# A minibinder on the surface of tetraacyldisaccharide 4'-kinase

The binder covered a helix rich in nonpolar side chains near the end of the target, the extended segment before it, and a neighbouring polar patch. The target was tetraacyldisaccharide 4'-kinase from Bacteroidota, and the binder had 94 residues. All structures and changes in binding described here were computed, not measured.

Target sequence: MSYGRPYQVITREPWIPNKDHEILLVTGIANPGHLKKYLEEHFNGYDELSFSDHHIFTIDDLNYILKKFNQIQSPGKIMLTTEKDAVRLQKFSQQLRDLPVFVMPIQPVFLFNGENQFTRLITTFIQEFPDQS

Starting binder: MKILKSKSLNLEFIQENGDIIYADIDANYYKEETTVDITLTTEDGEEESETITESNEDFEKYKDEIAKEVEKITLKLIPLLSDDPSGKFELKER

A model of the two together, with the target as the first chain:
Amino acid sequence: MSYGRPYQVITREPWIPNKDHEILLVTGIANPGHLKKYLEEHFNGYDELSFSDHHIFTIDDLNYILKKFNQIQSPGKIMLTTEKDAVRLQKFSQQLRDLPVFVMPIQPVFLFNGENQFTRLITTFIQEFPDQS
Amino acid sequence: MKILKSKSLNLEFIQENGDIIYADIDANYYKEETTVDITLTTEDGEEESETITESNEDFEKYKDEIAKEVEKITLKLIPLLSDDPSGKFELKER
Repeated sequence: MSYGRPYQVITREPWIPNKDHEILLVTGIANPGHLKKYLEEHFNGYDELSFSDHHIFTIDDLNYILKKFNQIQSPGKIMLTTEKDAVRLQKFSQQLRDLPVFVMPIQPVFLFNGENQFTRLITTFIQEFPDQS
Repeated sequence: MKILKSKSLNLEFIQENGDIIYADIDANYYKEETTVDITLTTEDGEEESETITESNEDFEKYKDEIAKEVEKITLKLIPLLSDDPSGKFELKER
């Protein structure tokens, strides 16, 4: 199980984590527990804004998030979100492009040696297509 | 455009909490090109998809590269649909 390198939500520029960064975690997912544990292990605490699962972000929500973010009294503050939430935030690209809003990517991990099975299934499927018989 | 040949690979990614993400990989062969449509869906109907389009000549020449791209795209789409960022899943063929 691994997390990828964080990146800016709009520009996709990589961000290098710093333990001294103050984090506002913004999520609308059902189970952020693994991400919260990662933050507890790598940073000196975090603030959280949780929205309902499948939340549709409005401009009012964005303004509320930014007000909460601006209340953090640290020059090294950032906002962090998930890939699923980042999809829902793309419509605010103009507002978010120059802000320190980052996405924590998750790399899927197969159980029960499934990676080899996955590769074999895909490779066989592509190699055999189009079947001329 | 007329489909001359088609084939599907249908997979399930079963997350630790029991939730399922379905992956349907659909290849279509046309007169001048081949497409591979990669569609992931959740049990509640959320969807993410991406399509690879290659000329028939390039599809035949670059099958290993295309297979790797299909794997990459499929794995890229999973986190866009998952509510549990643990990222662990079991693979089943359907």

Each variant was built on, and compared with, the current lead, initially the starting binder. Mutated residues belong to the binder, and the residues they touch belong to the target.

## The helix end and the extended segment

The first variant was p.Lys7Ala + p.Ser8Lys + p.Tyr29Phe + p.Glu46Ala. Lys7 had formed a salt bridge with Glu128, Ser8 had grazed Phe125, Tyr29 had rested on Phe129 and Pro130, and Glu46 had engaged His54, Lys84 and Arg88. The change was predicted to be neutral for binding. The salt bridges disappeared while Ala7 and Phe29 kept their nonpolar contacts, suggesting that these charge pairs contributed little.

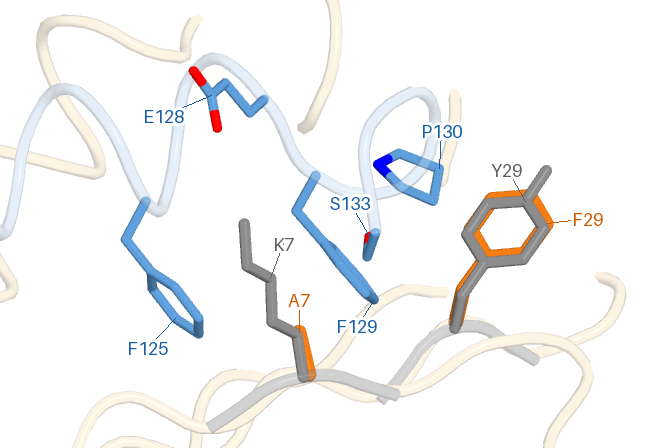
The p.Lys7Ala and p.Tyr29Phe mutations near target Phe125, Glu128 and Phe129, with old side chains gray, new ones orange and target residues blue. In every panel, a dashed line is a polar contact in that particular model; only those that persist from model to model count as bonds in the text.

In p.Phe89Ile, the original residue had packed against Pro108, Val109 and Phe110. As modelled, this was a non-event for binding. Ile89 packed only on Phe110 but kept the backbone hydrogen bonds to Val109 and Leu111, so the ring seemed dispensable.

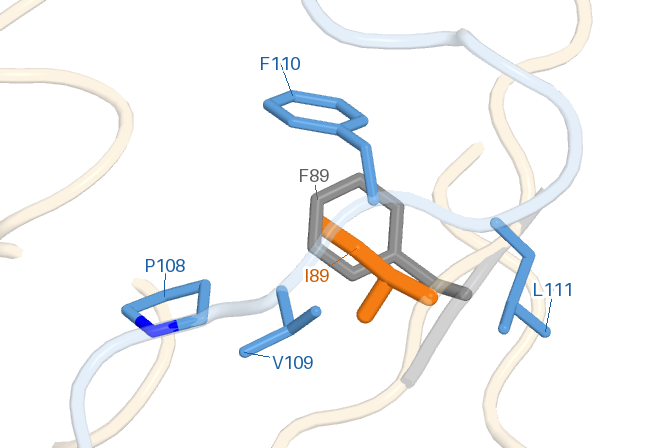
The p.Phe89Ile mutation beside target Pro108, Val109, Phe110 and Leu111.

## Along the nonpolar face

Besides replacing Glu46, p.Glu46Ile + p.Ile66Lys + p.Val70Ala + p.Pro79Ala altered residues lying on Ile126 (Ile66), Ile122 (Val70), and Glu83 and Pro108 (Pro79). Adding these mutations was expected to weaken binding. Ile46 lost contact, and the others only brushed the target. Since removing Glu46 had been tolerated earlier, thinner packing along the binder's helix was the likelier cause.

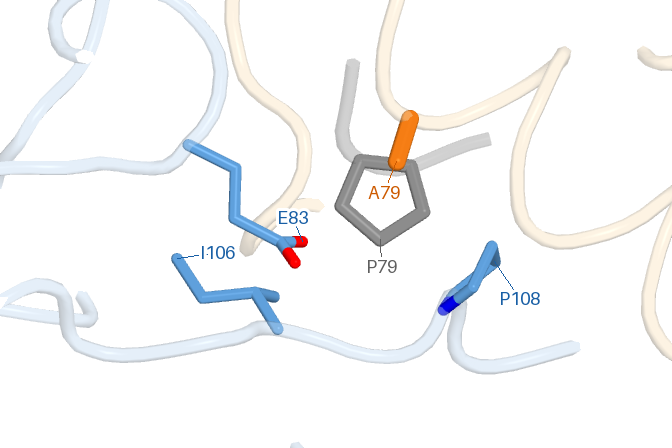
The p.Pro79Ala mutation near target Glu83, Ile106 and Pro108.

The mutation p.Leu75Phe replaced a leucine lying against Phe110 and Phe118. This binder was predicted to engage the target as tightly as the current lead. Phe75 met the same rings, apparently gaining nothing from its extra bulk.

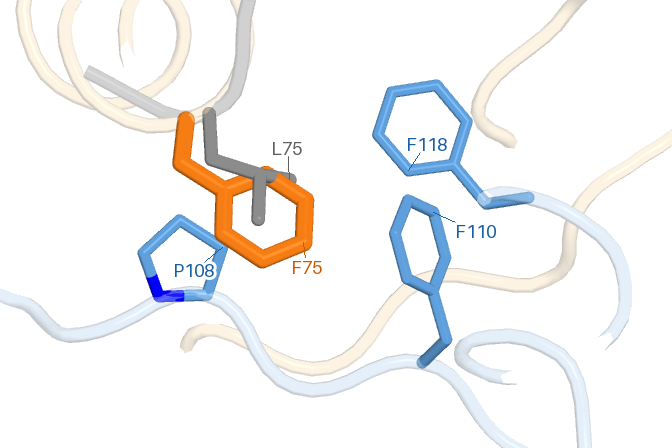
The p.Leu75Phe mutation with target Pro108, Phe110 and Phe118.

Next came p.Leu9Ala + p.Asp83Gly + p.Phe89Arg + p.Glu93Asp. Leu9 had covered Leu121, Ile122 and Phe125, Asp83 had paired with Lys84, Phe89 had lined the extended segment, and Glu93 had touched Leu121. The change hurt predicted binding. The binder shifted position, Ala9 retained only Phe125, and the other new residues made no stable contact. Several anchors had probably failed together.

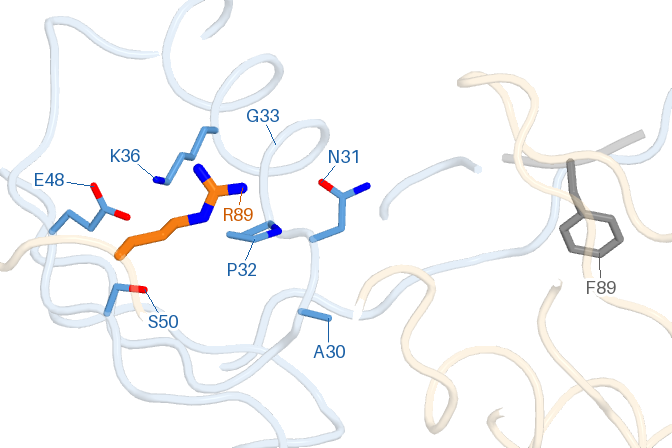
The p.Phe89Arg mutation, with the old binder overlaid on the new pose, near target Ala30, Asn31, Pro32 and Lys36.

In p.Leu11Asp + p.Asn28Arg + p.Phe59Tyr + p.Leu75Phe, Leu11 and Leu75 had packed on Phe118, Phe59 had covered Ile126 and Phe129, and Asn28 had skimmed Phe129. The computed result was a loss for binding. Tyr59 and Phe75 kept their packing and Arg28 remained peripheral, but Asp11 left Phe118. A carboxylate, costly to strip of water, plausibly suited this nonpolar site poorly, although it was not tested alone.

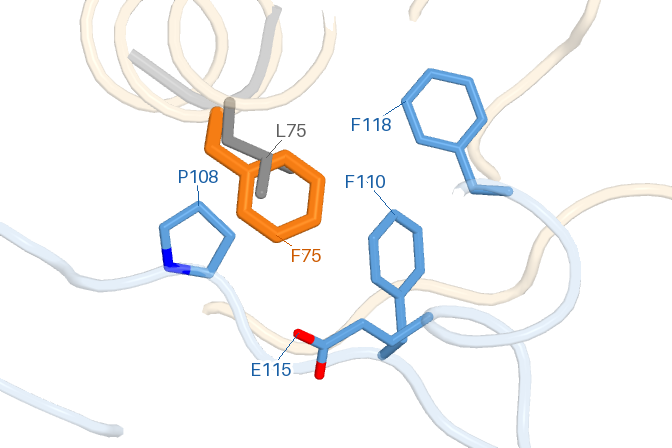
The p.Leu75Phe mutation among target Pro108, Phe110, Glu115 and Phe118.

The variant p.Phe59Trp enlarged the ring on Ile126 and Phe129. Adding it was expected to make no difference to binding. Trp59 preserved that packing and hydrogen-bonded to the Phe129 backbone, a bond that may merely have replaced one to water.

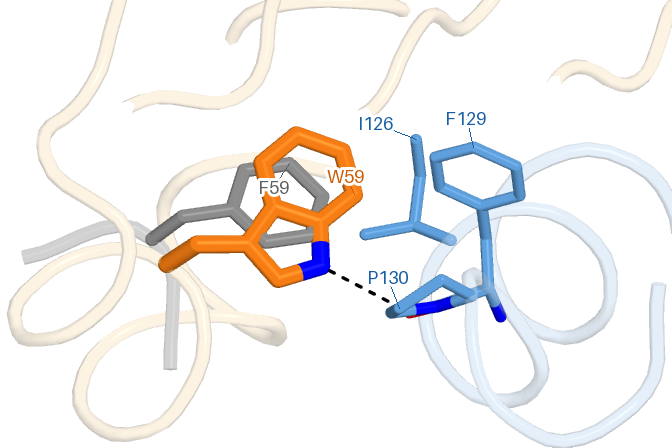
The p.Phe59Trp mutation beside target Ile126, Phe129 and Pro130.

The pair p.Leu75Lys + p.Phe89Ile changed neighbours of Phe110. In the model, this binder held the target as tightly as the current lead. Ile89 kept its backbone bonds, while Lys75 packed on Phe110 and Phe118 and formed a salt bridge with Glu115. Lysine's long hydrocarbon stem probably stood in for leucine.

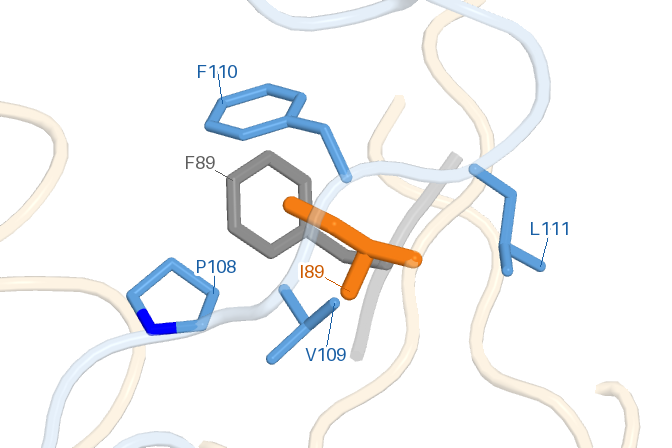
The p.Phe89Ile mutation against target Pro108, Val109, Phe110 and Leu111.

## The rim and the loop contacts

With p.Asn28Tyr, a residue at the fringe of Phe129 became aromatic. The change was neutral for predicted binding. Tyr28 also made only glancing contact, so the position seemed to offer little surface to bury.

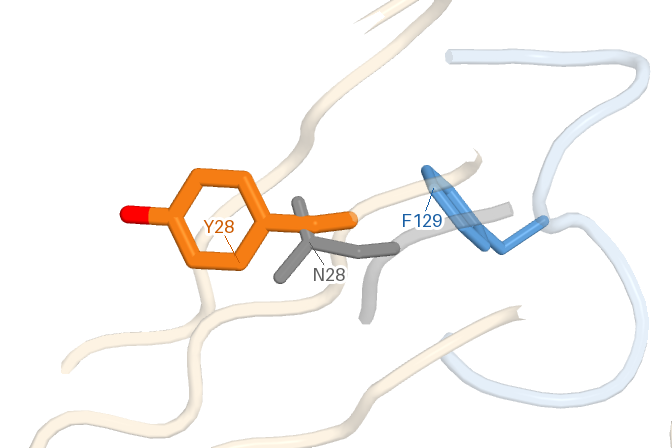
The p.Asn28Tyr mutation near target Phe129.

The mutation p.Pro85Ala removed a loop proline that had rested on Ile29 and Asn31. It was a predicted gain for binding and became the current lead. Ala85 made backbone hydrogen bonds to Tyr3 and Asn31 and packed on Pro32 and Leu35. Proline lacks an amide hydrogen and restricts the backbone, so replacing it probably let the loop settle and bond more fully.

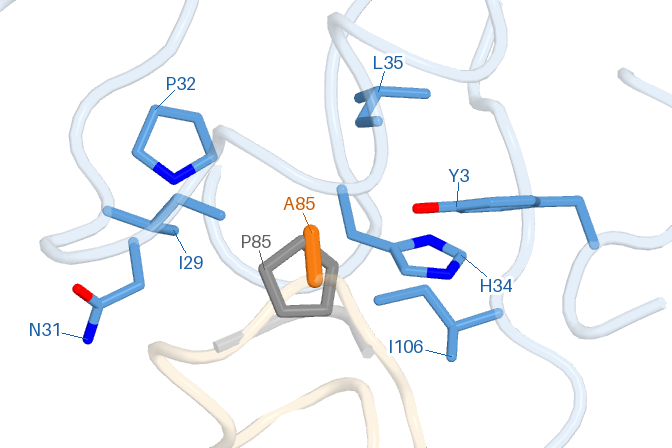
The p.Pro85Ala mutation with target Tyr3, Ile29, Asn31, Pro32 and Leu35.

On that background came p.Asp64Asn + p.Ile66Met + p.Ser82Thr + p.Phe89Ile. Asp64 had hydrogen-bonded to Gln127, Ile66 had touched Ile126, Ser82 had grazed Ile29 and Lys84, and Phe89 had lined the extended segment. Adding them was expected to tighten binding, and all were carried forward. Their own contacts changed little, but binder Phe13 and Leu75 gained packing on Phe110 and Pro108 respectively, and binder Asp83 bonded backbone to backbone with Ala30. A subtle reseating may have helped, though no single mutation could be credited.

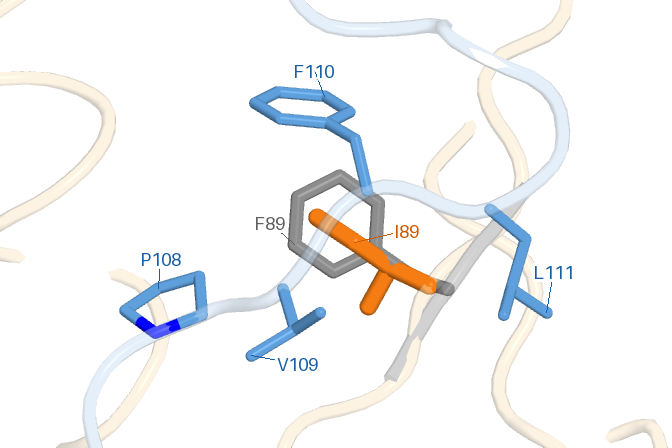
The p.Phe89Ile mutation alongside target Pro108, Val109, Phe110 and Leu111.

## The start of the helix and the polar patch

In p.Glu12Asp + p.Glu71Met, Glu12 had made no stable contact, whereas Glu71 had packed on Phe118, Thr119 and Ile122 and hydrogen-bonded to Thr119. The modelled binder engaged the target as tightly as the current lead. Asp12 stayed clear, and Met71 kept the packing without the bond, which therefore seemed expendable.

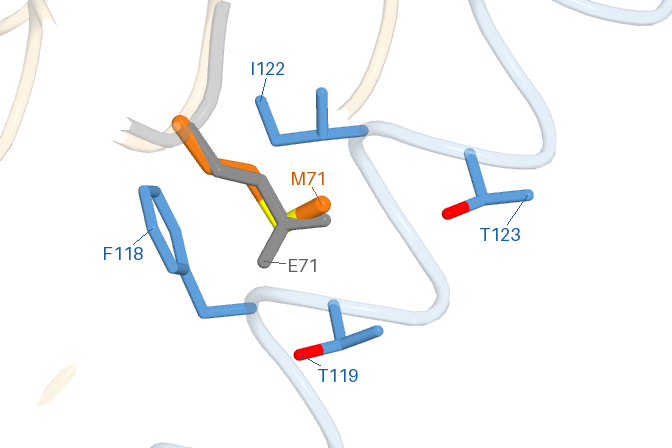
The p.Glu71Met mutation against target Phe118, Thr119 and Ile122.

The variant p.Asp26Asn + p.Glu71Met + p.Asp83Asn + p.Ala85Asp repeated that methionine and changed the noncontacting Asp26, the Asp83 paired with Lys84, and the Ala85 on Pro32 and Leu35. The change was computed to hurt binding. Asn83 traded its salt bridge for a hydrogen bond and lost Ala30. Asp85 gained hydrogen bonds to His34 and Leu35 but lost Tyr3. The new bonds may not have repaid those losses or the burial of a charge.

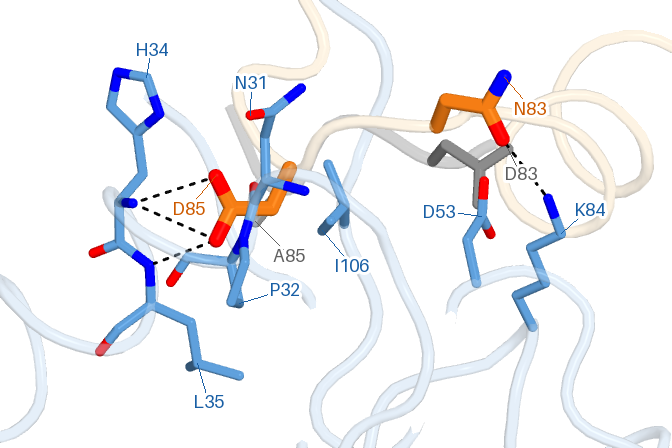
The p.Ala85Asp and p.Asp83Asn mutations near target Asn31, Pro32, His34, Leu35 and Lys84.

## The edges of the footprint

In p.Lys7Asn + p.Ile78Phe + p.Leu80Asp + p.Lys88Val, Lys7 had paired with Glu128, Ile78 had touched Pro108, Leu80 had packed on Glu83 and Val87, and Lys88 had lain on Leu111. The prediction was a loss for binding. Asn7, Phe78 and Val88 kept their packing, but Asp80 brought its negative charge close to Glu83. Repulsion was a likelier cause than the lost Glu128 bridge, whose earlier removal had been tolerated.

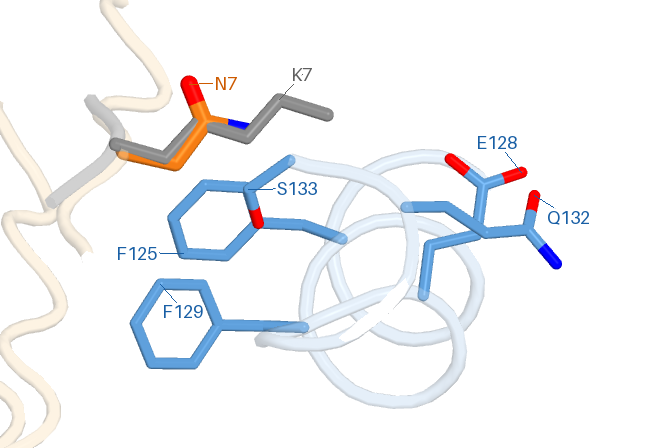
The p.Lys7Asn mutation beside target Phe125, Glu128, Phe129 and Ser133.

The pair p.Ser6Phe + p.Glu12Asp changed a serine that skimmed Phe129 and Ser133 and a glutamate away from the target. Adding both was expected to tighten binding, and this variant became the current lead. Phe6 remained marginal and Asp12 made no stable contact, so the contacts did not explain the gain.

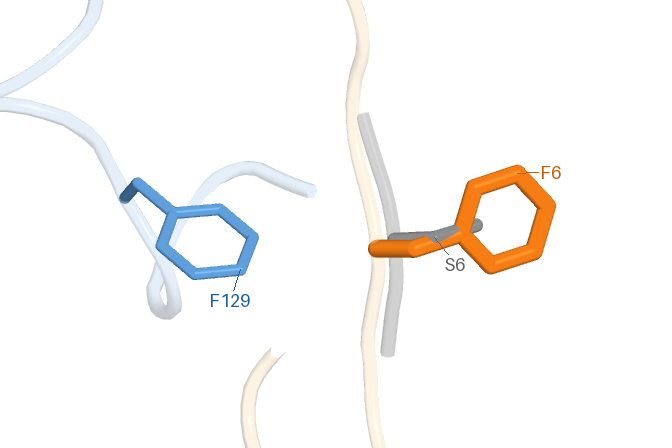
The p.Ser6Phe mutation near target Phe129.

In p.Phe6Ile + p.Glu48Tyr, Phe6 had brushed Phe129 and Ser133, and Glu48 had brushed Val87. This binder was predicted to hold the target as tightly as the current lead. Ile6 still grazed Phe129, and Tyr48 packed on Val87 while binder Leu80 lost that contact, perhaps an even exchange.

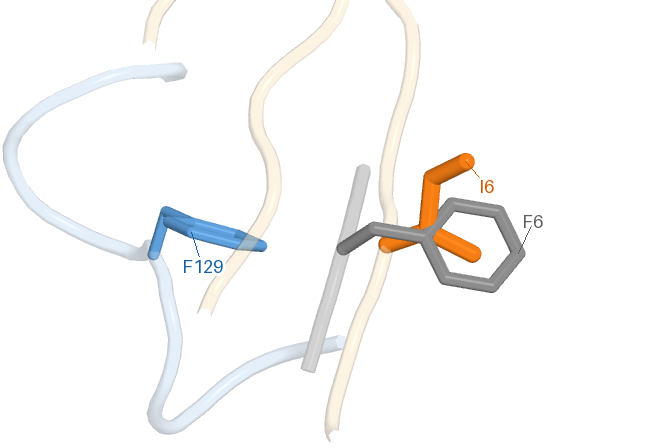
The p.Phe6Ile mutation near target Phe129.

## The interface as a whole

The best design carried p.Ser6Phe + p.Glu12Asp + p.Asp64Asn + p.Ile66Met + p.Ser82Thr + p.Pro85Ala + p.Phe89Ile. Its interface was modelled with confidence, and its predicted binding was far better than that of the starting binder.

Final binder: MKILKFKSLNLDFIQENGDIIYADIDANYYKEETTVDITLTTEDGEEESETITESNEDFEKYKNEMAKEVEKITLKLIPLLTDDASGKIELKER

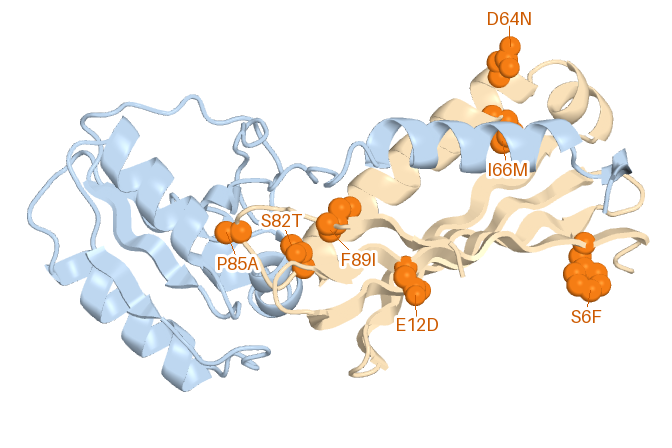
The final complex, with the target pale blue, the binder pale orange and side chains that differ from the start as orange spheres.

The predictions favored nonpolar cover for the target's Phe110, Phe118, Ile122, Phe125, Ile126 and Phe129, supplied by binder Leu9, Leu11, Phe13, Phe59, Met66, Val70 and Leu75. Binder positions 71 and 75 accepted charged residues with long stems, while larger rings at 59 and 75 added nothing.

In the binder's loop, the predictions favored alanine at 85, with its backbone free to bond to target Asn31, and aspartate at 83 beside target Lys84. Phenylalanine or isoleucine at 89 maintained the backbone pairing with target Val109 and Leu111.

Features to avoid, inferred from combined mutations, were truncation of binder Leu9 or Val70, lysine at 66, arginine at 89, and aspartate at 11, 80 or 85. Overall, the predictions favored intact nonpolar packing and a well-seated loop backbone over additional side-chain hydrogen bonds.